The target is fructose-6-phosphate aldolase from Cytophagales, or possibly one domain of it.

Target sequence: MYIIKVKGKAKIPNYIQIRDENFVLVAYFRADRPMKNMEKFGLEGKEEALEALILGLPFGKLQKLEL

Starting nanobody, numbered sequentially rather than by an antibody scheme: QVQLQESGGGLVQPGSSLRLSCAASGFTFSNYLMHWVRQAPGKGPEWVSIIDQDSDFINYATSVKGRFSISRDNPSKTLYLQMNSLRPEDSAVYYCARDDLYSAYPSPGQIGYDYRGQGTQVTVSS

A model of the two together, with the target as the first chain:
């Protein structure tokens, strides 16, 4: 899976995209909110690690999601 | 006014090389991730490759990895695909696409490479 942080503008918050191996969007959520359905993505129990990763993500840079 | 114009296709023998070009206009090329996508007759679109804004992130479909190389030149607003060791199964119309998921409010299930130009035909024939 891949992750990218999308910069929000004005009153629009920052968002996170999770994309599959074919770069299809599979999850889309606010960067300042918990991700839903994490067990569906094999991320159960990794909530704090994901939050820390998101805080450090540069905007607009697609990266491999490794937790 | 987003325009993408592909060129460099042709009819070649197996084992040959081709270099595709994609000329971009109507948007700030250096701000966008870009894709190559191909479509063979009677088949749906197949993702080929992605490159990010400064060429730090690059990836390929398994079927072309090791043979194809994507690159970009931001000053000339041009995307490239170097295709080596061409096979008959590489025969398709090749399209470049701007990744629109990066700057939009997308829904899950949307793909980042559904915007493309007119394409350039690559035929690898026995």
């Amino acid at each position: 899976m891949y992750i990218i942080k999308v910069k929000g503008k004005a009153k629009i918050p920052n968002y996170i995209q999770i994309r599959d191996e074919n770069f299809v969007l599979v999850a889309y959520f606010r960067a300042d909110r918990p991700m839903k359905n994490m067990e569906k993505f094999g991320l159960e129990g990794k909530e704090e690690a994901l939050e820390a990763l998101i805080l450090g993500l540069p905007f607009g840079k697609l990266q491999k999601l490794e937790l | 006014q987003v325009q993408l114009q592909e060129s460099g296709g042709g009819l070649v023998q197996p084992g040959s090389s081709l270099r595709l070009s994609c000329a971009a206009s109507g948007f700030t090329f250096s701000n966008y991730l870009m894709h190559w996508v191909r479509q063979a007759p009677g088949k749906g679109p197949e993702w080929v490759s992605i490159i990010d804004q400064d060429s730090d992130f690059i990836n390929y479909a398994t079927s072309v990895k090791g043979r194809f190389s994507i690159s970009r030149d931001n000053p000339s607003k041009t995307l490239y695909l170097q295709m080596n060791s061409l096979r008959p199964e590489d025969s398709a119309v090749y399209y470049c696409a701007r990744d629109d998921l990066y700057s939009a409010y997308p829904s899950p299930g949307q793909i980042g490479y559904d915007y493309r130009g007119q394409g350039t035909q690559v035929t690898v024939s026995s």

All structures and binding effects described here are computed, and none has been measured.

In the binder's CDR3 loop, Gly109 makes a backbone-to-backbone hydrogen bond with target Leu25. Is the glycine 109 to methionine candidate predicted to bind more strongly? No, it appears comparable. Met109 finds no stable partner, though binder Asn59 now meets target Phe23 and binder Leu101 meets target Ile4, perhaps offsetting the lost bond. The starting design remains the parent, the best design so far.

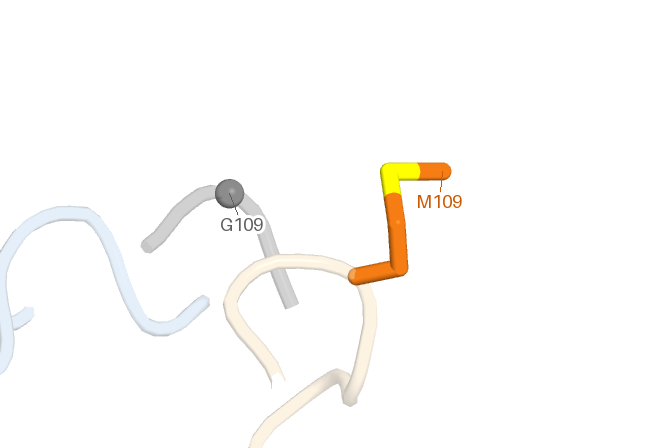
Glycine 109 to methionine, with the old side chain gray, the new one orange, and no target residue (blue in close-ups) near enough to draw. Only one of the repeated predictions is pictured each time, with dashes for its possible hydrogen bonds; the text follows the consensus of the predictions, so the two can differ.

Binder Tyr113, also in CDR3, only grazes target Asn22. Is the binder expected to be worse than the parent after tyrosine 113 to asparagine? No, it is predicted to bind about the same, and the parent stays. Asn113 has no lasting contact with the target, which suggests that the ring contributes little here.

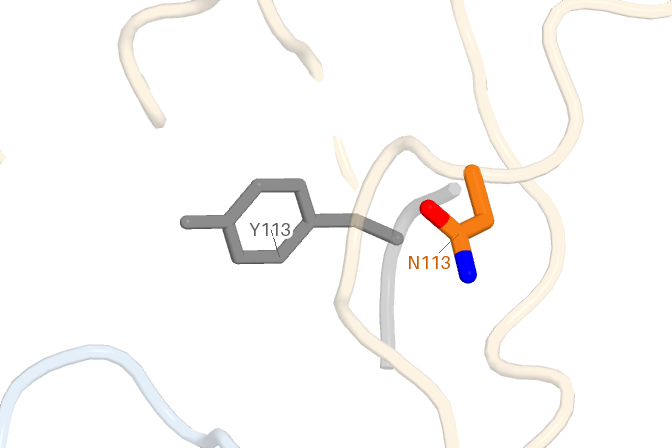
Tyrosine 113 to asparagine, with no target residue close enough to show.

In CDR2, binder Asp52 forms a salt bridge with target Lys61. What verdict would you give aspartate 52 to tyrosine? Unfavourable: predicted binding goes down, and the mutation is dropped. The candidate cannot be placed reliably on the target, so its contacts are unknown. Either the lost charge or the bulky ring could be responsible.

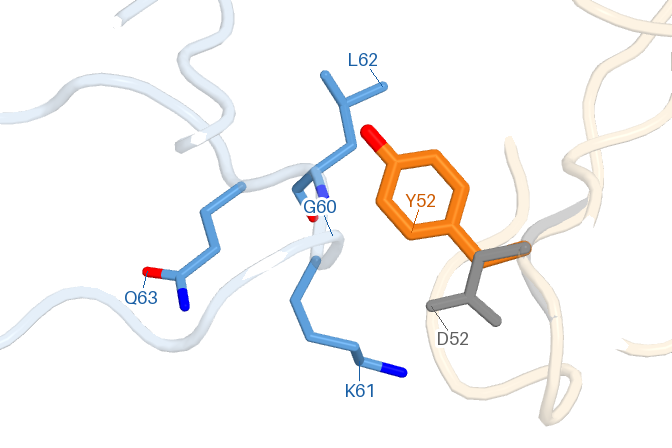
Aspartate 52 to tyrosine, laid onto the parent's pose beside target Gly60, Lys61, Leu62 and Gln63.

Next along the binder, Gln53 hydrogen bonds to the backbone of target Gly60. Should you prioritize glutamine 53 to leucine when choosing which binders to make? No, set it aside, since modelled binding falls. No trustworthy pose emerges, but a leucine side chain cannot form hydrogen bonds and probably suits this stretch of target backbone poorly.

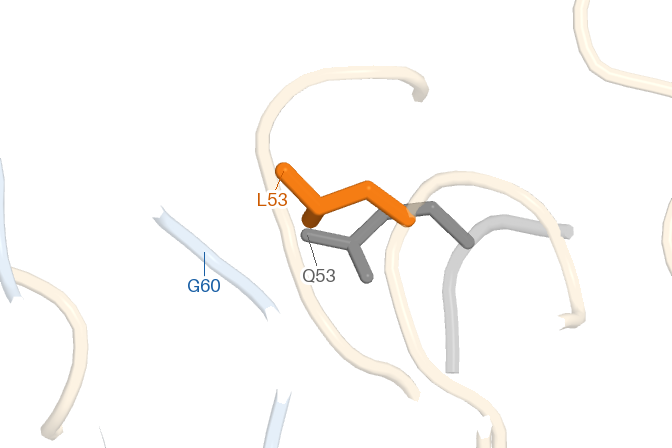
Glutamine 53 to leucine, with target Gly60.

Binder Pro106, in CDR3, rests against target Tyr28. Might proline 106 to tyrosine make for a weaker binder? Not weaker in the prediction, just equivalent, so the parent stands. Tyr106 lies against target Leu25 instead, while binder Leu101 gains target Ile4 and Val6, and binder Tyr102 hydrogen bonds to the backbone of target Lys7. This looks like an even trade.

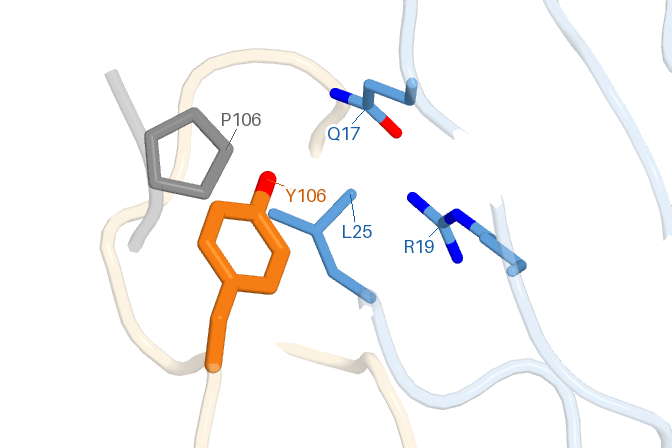
Proline 106 to tyrosine, with target Gln17, Arg19 and Leu25.

In CDR1, binder Leu33 sits against target Leu62. What does leucine 33 to asparagine do to the strength of the complex? It is predicted to weaken it, and the mutation is discarded. The new pose is too uncertain to read. A likely reason is that a polar amide makes a poor partner for a hydrophobic leucine.

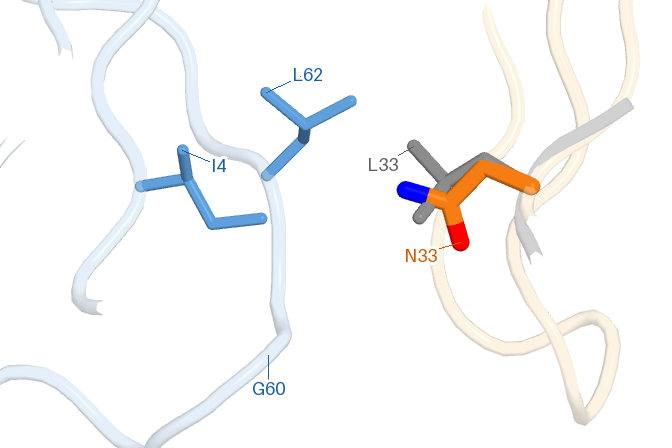
Leucine 33 to asparagine, with target Ile4, Gly60 and Leu62.

Binder Ile111, in CDR3, makes a hydrophobic contact with target Val24. Is the isoleucine 111 to arginine candidate predicted to bind more strongly? Yes, it appears to, and it becomes the parent. Arg111 only brushes Val24, so the contacts do not explain the gain.

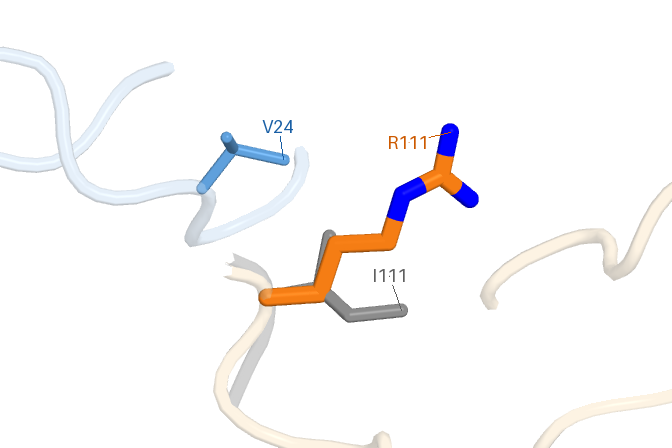
Isoleucine 111 to arginine, with target Val24.

In the same loop, binder Pro108 leans on target Val26. Is the binder worse than the parent after proline 108 to aspartate? Yes, it is predicted to bind worse, so proline stays. Asp108 holds no steady contact. A carboxylate probably has little to offer valine, and losing proline's rigid ring may also loosen the loop.

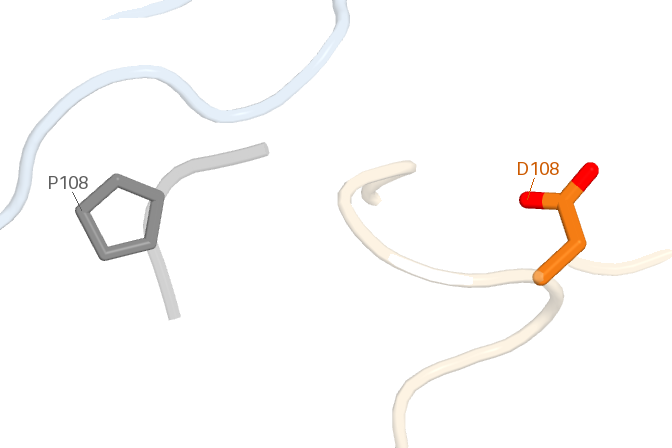
Proline 108 to aspartate, with no target residue near enough to draw.

Binder Ile50, in CDR2, presses against target Phe23. What verdict would you give isoleucine 50 to glycine? Favourable: computed binding goes up, and this candidate is the new parent. Gly50 scarcely reaches Phe23, and the pose shifts. Binder His35, Trp47 and Asp52 gain contacts with target Phe23, Asn22 and Leu62, respectively. Binder Asn59 loses its hydrogen bond to target Tyr2, and binder Leu101 leaves target Arg19. Removing the side chain plausibly lets the binder settle better around Phe23.

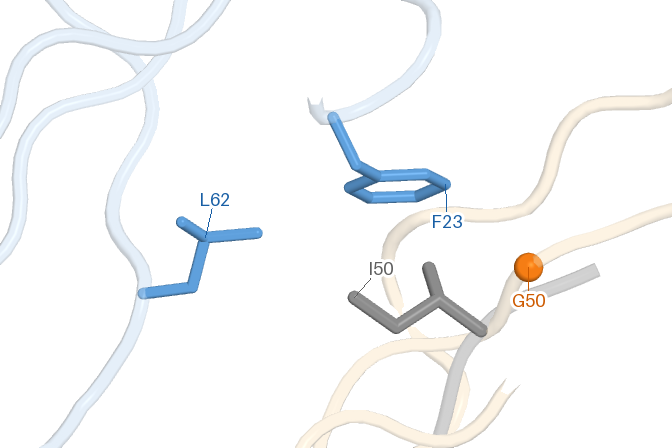
Isoleucine 50 to glycine, with target Phe23 and Leu62.

In CDR3, binder Leu101 touches target Ile4 and hydrogen bonds through its backbone to target Gln17, while binder Gly109 pairs with the backbone of target Leu25. Should you prioritize leucine 101 to isoleucine together with glycine 109 to methionine? Yes, predicted binding rises, and both are carried forward. Both positions keep their contacts and Met109 adds packing against target Val26, though binder Gln110 loses its backbone bond to Leu25. Extra hydrophobic contact may help, but neither mutation can take the credit alone: the methionine is neutral in the starting design, and neither is tested separately in this parent.

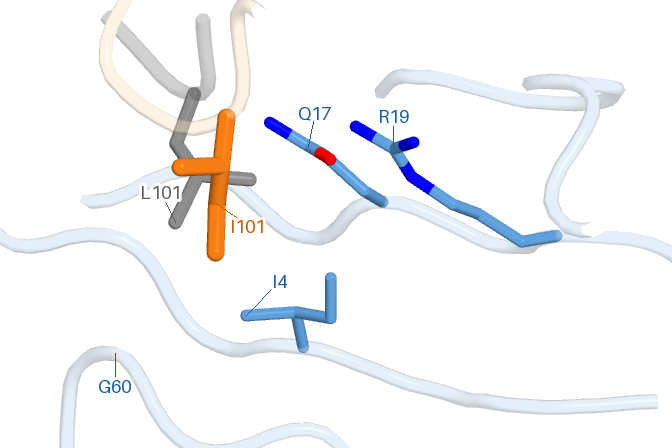
Leucine 101 to isoleucine, with target Ile4, Gln17, Arg19 and Gly60.

Binder Gly50 has only a glancing contact with target Phe23. Might glycine 50 to asparagine make this a weaker binder? Yes, a far weaker one by prediction, and the parent is kept. Asn50 packs against Phe23, binder Tyr113 reaches target Asn22 and Phe23, and binder Asp52 bridges to target Lys61 instead of touching Leu62. However, binder Phe57 loses target Phe23 and Lys64. The added side chain seems to take up room that the interface needs.

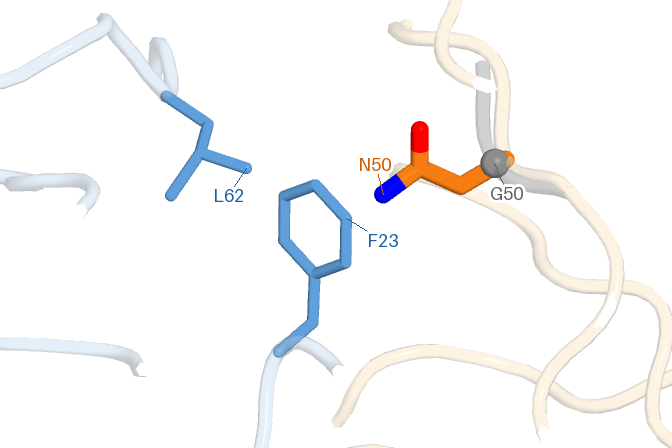
Glycine 50 to asparagine, with target Phe23 and Leu62.

At that same binder position, just within reach of target Phe23, what does reverting glycine 50 to isoleucine do to the strength of the complex? It greatly weakens the modelled complex, so glycine stays. Ile50 meets Phe23 and the pose shifts. Binder Asp52 again trades target Leu62 for Lys61, while binder Trp47 and Phe57 lose target Asn22 and Gln63, respectively. With a polar and a hydrophobic side chain both faring badly, size is the likely problem.

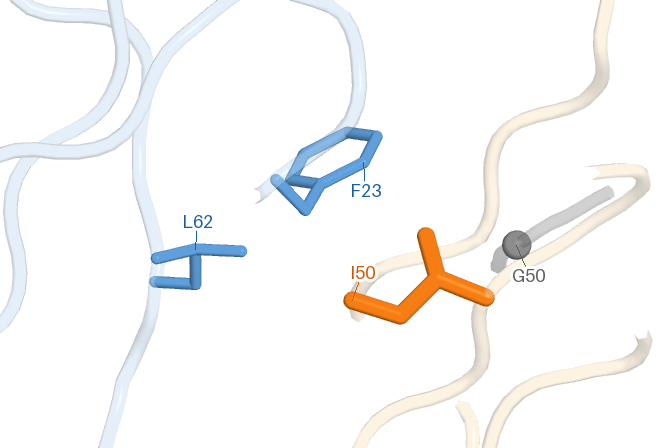
Glycine 50 to isoleucine, with target Phe23 and Leu62.

Binder Tyr102, in CDR3, lies against target Val6. Is the tyrosine 102 to histidine candidate predicted to bind more strongly? Yes, it appears stronger and takes over as the parent. His102 rests on target Gly60, and binder Gln110 recovers its backbone bond with target Leu25. The smaller ring may let the loop lie more comfortably along the target strand.

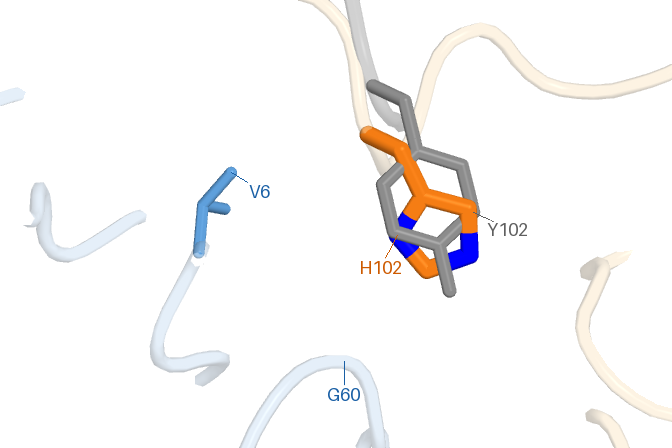
Tyrosine 102 to histidine, with target Val6 and Gly60.

In CDR2, binder Gln53 now hydrogen bonds to the backbone of target Gly60 and Leu62. Is the binder worse after glutamine 53 to isoleucine? Yes, it is expected to bind worse than the parent, which stays. Ile53 lies against target Lys61, which also gains salt bridges from binder Asp52 and Asp56 and packing from Asp54. Binder Leu33 loses target Phe23, and binder His102 loses Gly60. As with leucine here, the missing amide probably accounts for the decline.

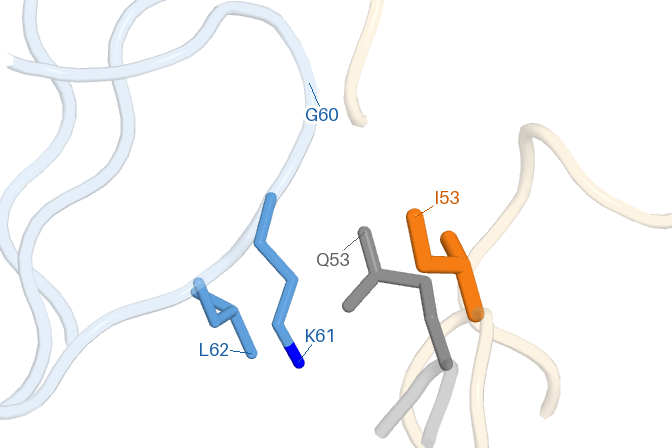
Glutamine 53 to isoleucine, with target Gly60, Lys61 and Leu62.

Binder Phe57, also in CDR2, nestles among target Tyr2, Phe23, Leu62 and Lys64. What verdict would you give phenylalanine 57 to alanine? Very unfavourable: predicted binding drops sharply, and the mutation is rejected. Ala57 keeps only Tyr2 and Phe23, and binder Gln53 loses its bond to Leu62, although binder Asn59 gains target Asn22. A methyl group presumably cannot span the patch that the ring covers.

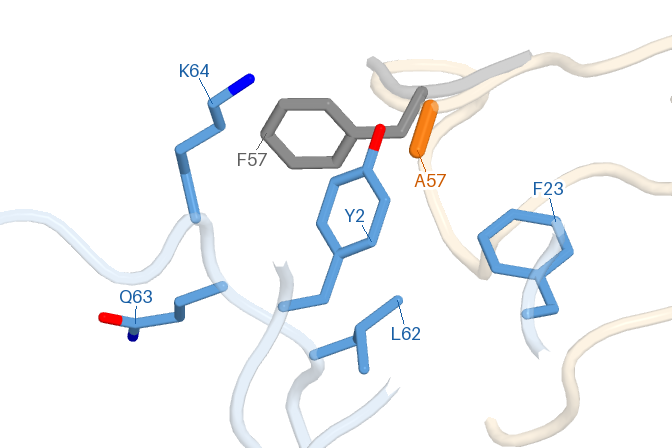
Phenylalanine 57 to alanine, with target Tyr2, Phe23, Leu62, Gln63 and Lys64.

Further along CDR2, binder Asn59 hydrogen bonds to the backbone of target Glu21. Should you prioritize asparagine 59 to glutamine? No, keep the parent, because computed binding falls. Gln59 hydrogen bonds to target Tyr2 and touches Glu21 and Phe23, and binder Asp52 and Asp56 bridge to target Lys61. Yet binder Gln53 and Gln110 lose their bonds to the backbone of target Leu62 and Leu25, respectively. The longer side chain may nudge the wider interface out of alignment.

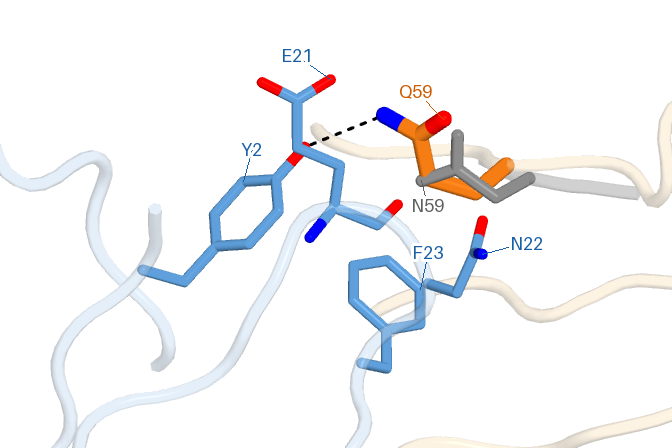
Asparagine 59 to glutamine, with target Tyr2, Glu21, Asn22 and Phe23.

Binder Gln110, in CDR3, pairs backbone to backbone with target Leu25. Might glutamine 110 to glutamate give a weaker binder? Yes, it is predicted to be weaker, and it is not adopted. Glu110 keeps the pairing, while binder Gln53 loses its bond to target Leu62. The local contacts do not explain this, but with shape nearly unchanged, the negative charge is a reasonable suspect.

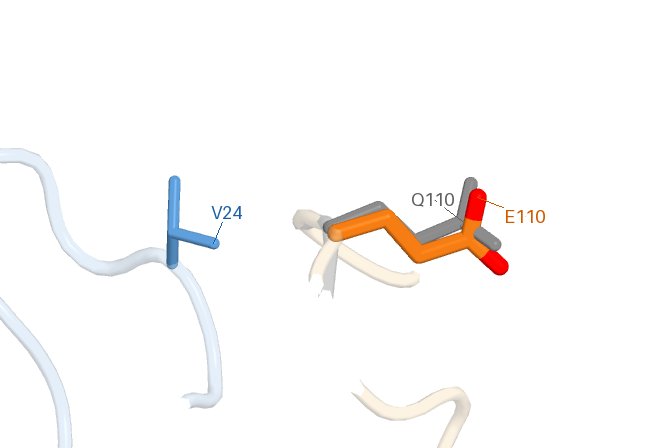
Glutamine 110 to glutamate, with target Val24.

The best design overall combines isoleucine 50 to glycine, leucine 101 to isoleucine, tyrosine 102 to histidine, glycine 109 to methionine and isoleucine 111 to arginine. It is predicted to bind far better than the starting design, and its interface is modelled with confidence.

Final sequence: QVQLQESGGGLVQPGSSLRLSCAASGFTFSNYLMHWVRQAPGKGPEWVSGIDQDSDFINYATSVKGRFSISRDNPSKTLYLQMNSLRPEDSAVYYCARDDIHSAYPSPMQRGYDYRGQGTQVTVSS

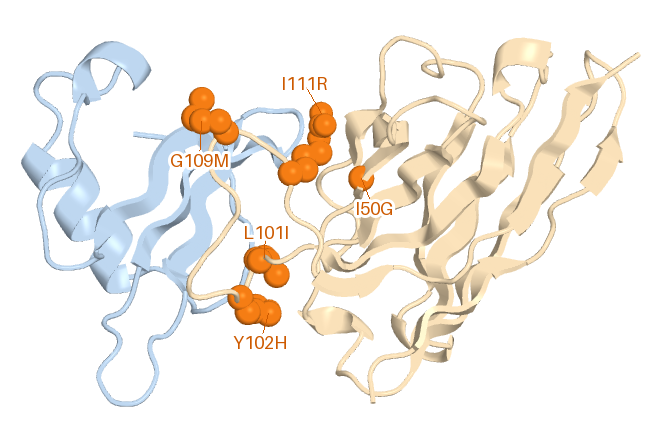
The whole final complex, with the target pale blue, the binder pale orange, and the side chains that differ from the start as orange spheres.

The predictions favour a binder that surrounds target Phe23 and Leu62 without crowding them. That means a large aromatic ring at binder position 57, hydrophobic leucine at 33, His35 alongside, and glycine at 50 to leave room. Around this patch they favour amides that reach the target's backbone: glutamine at 53 and the shorter asparagine at 59. Binder Asp54 and Asp99 form salt bridges with target Lys61 and Arg19, though neither is tested by mutation.

In CDR3, the favoured design pairs the backbone of positions 109 and 110 with target Leu25. It sets hydrophobic Ile101 and Met109, which help as a pair, against target Ile4 and Val26. Histidine is preferred at 102, proline at 108, and arginine at 111, which in the final model touches target Val24 and hydrogen bonds to the backbone of target Asn22.

The predictions argue against bulk at binder position 50, tyrosine at 52, hydrophobic side chains at 53, a small one at 57, a polar one at 33, and acids at 108 or 110. Extra salt bridges to target Lys61 are no sure sign of progress, since they appear repeatedly in candidates predicted to bind worse.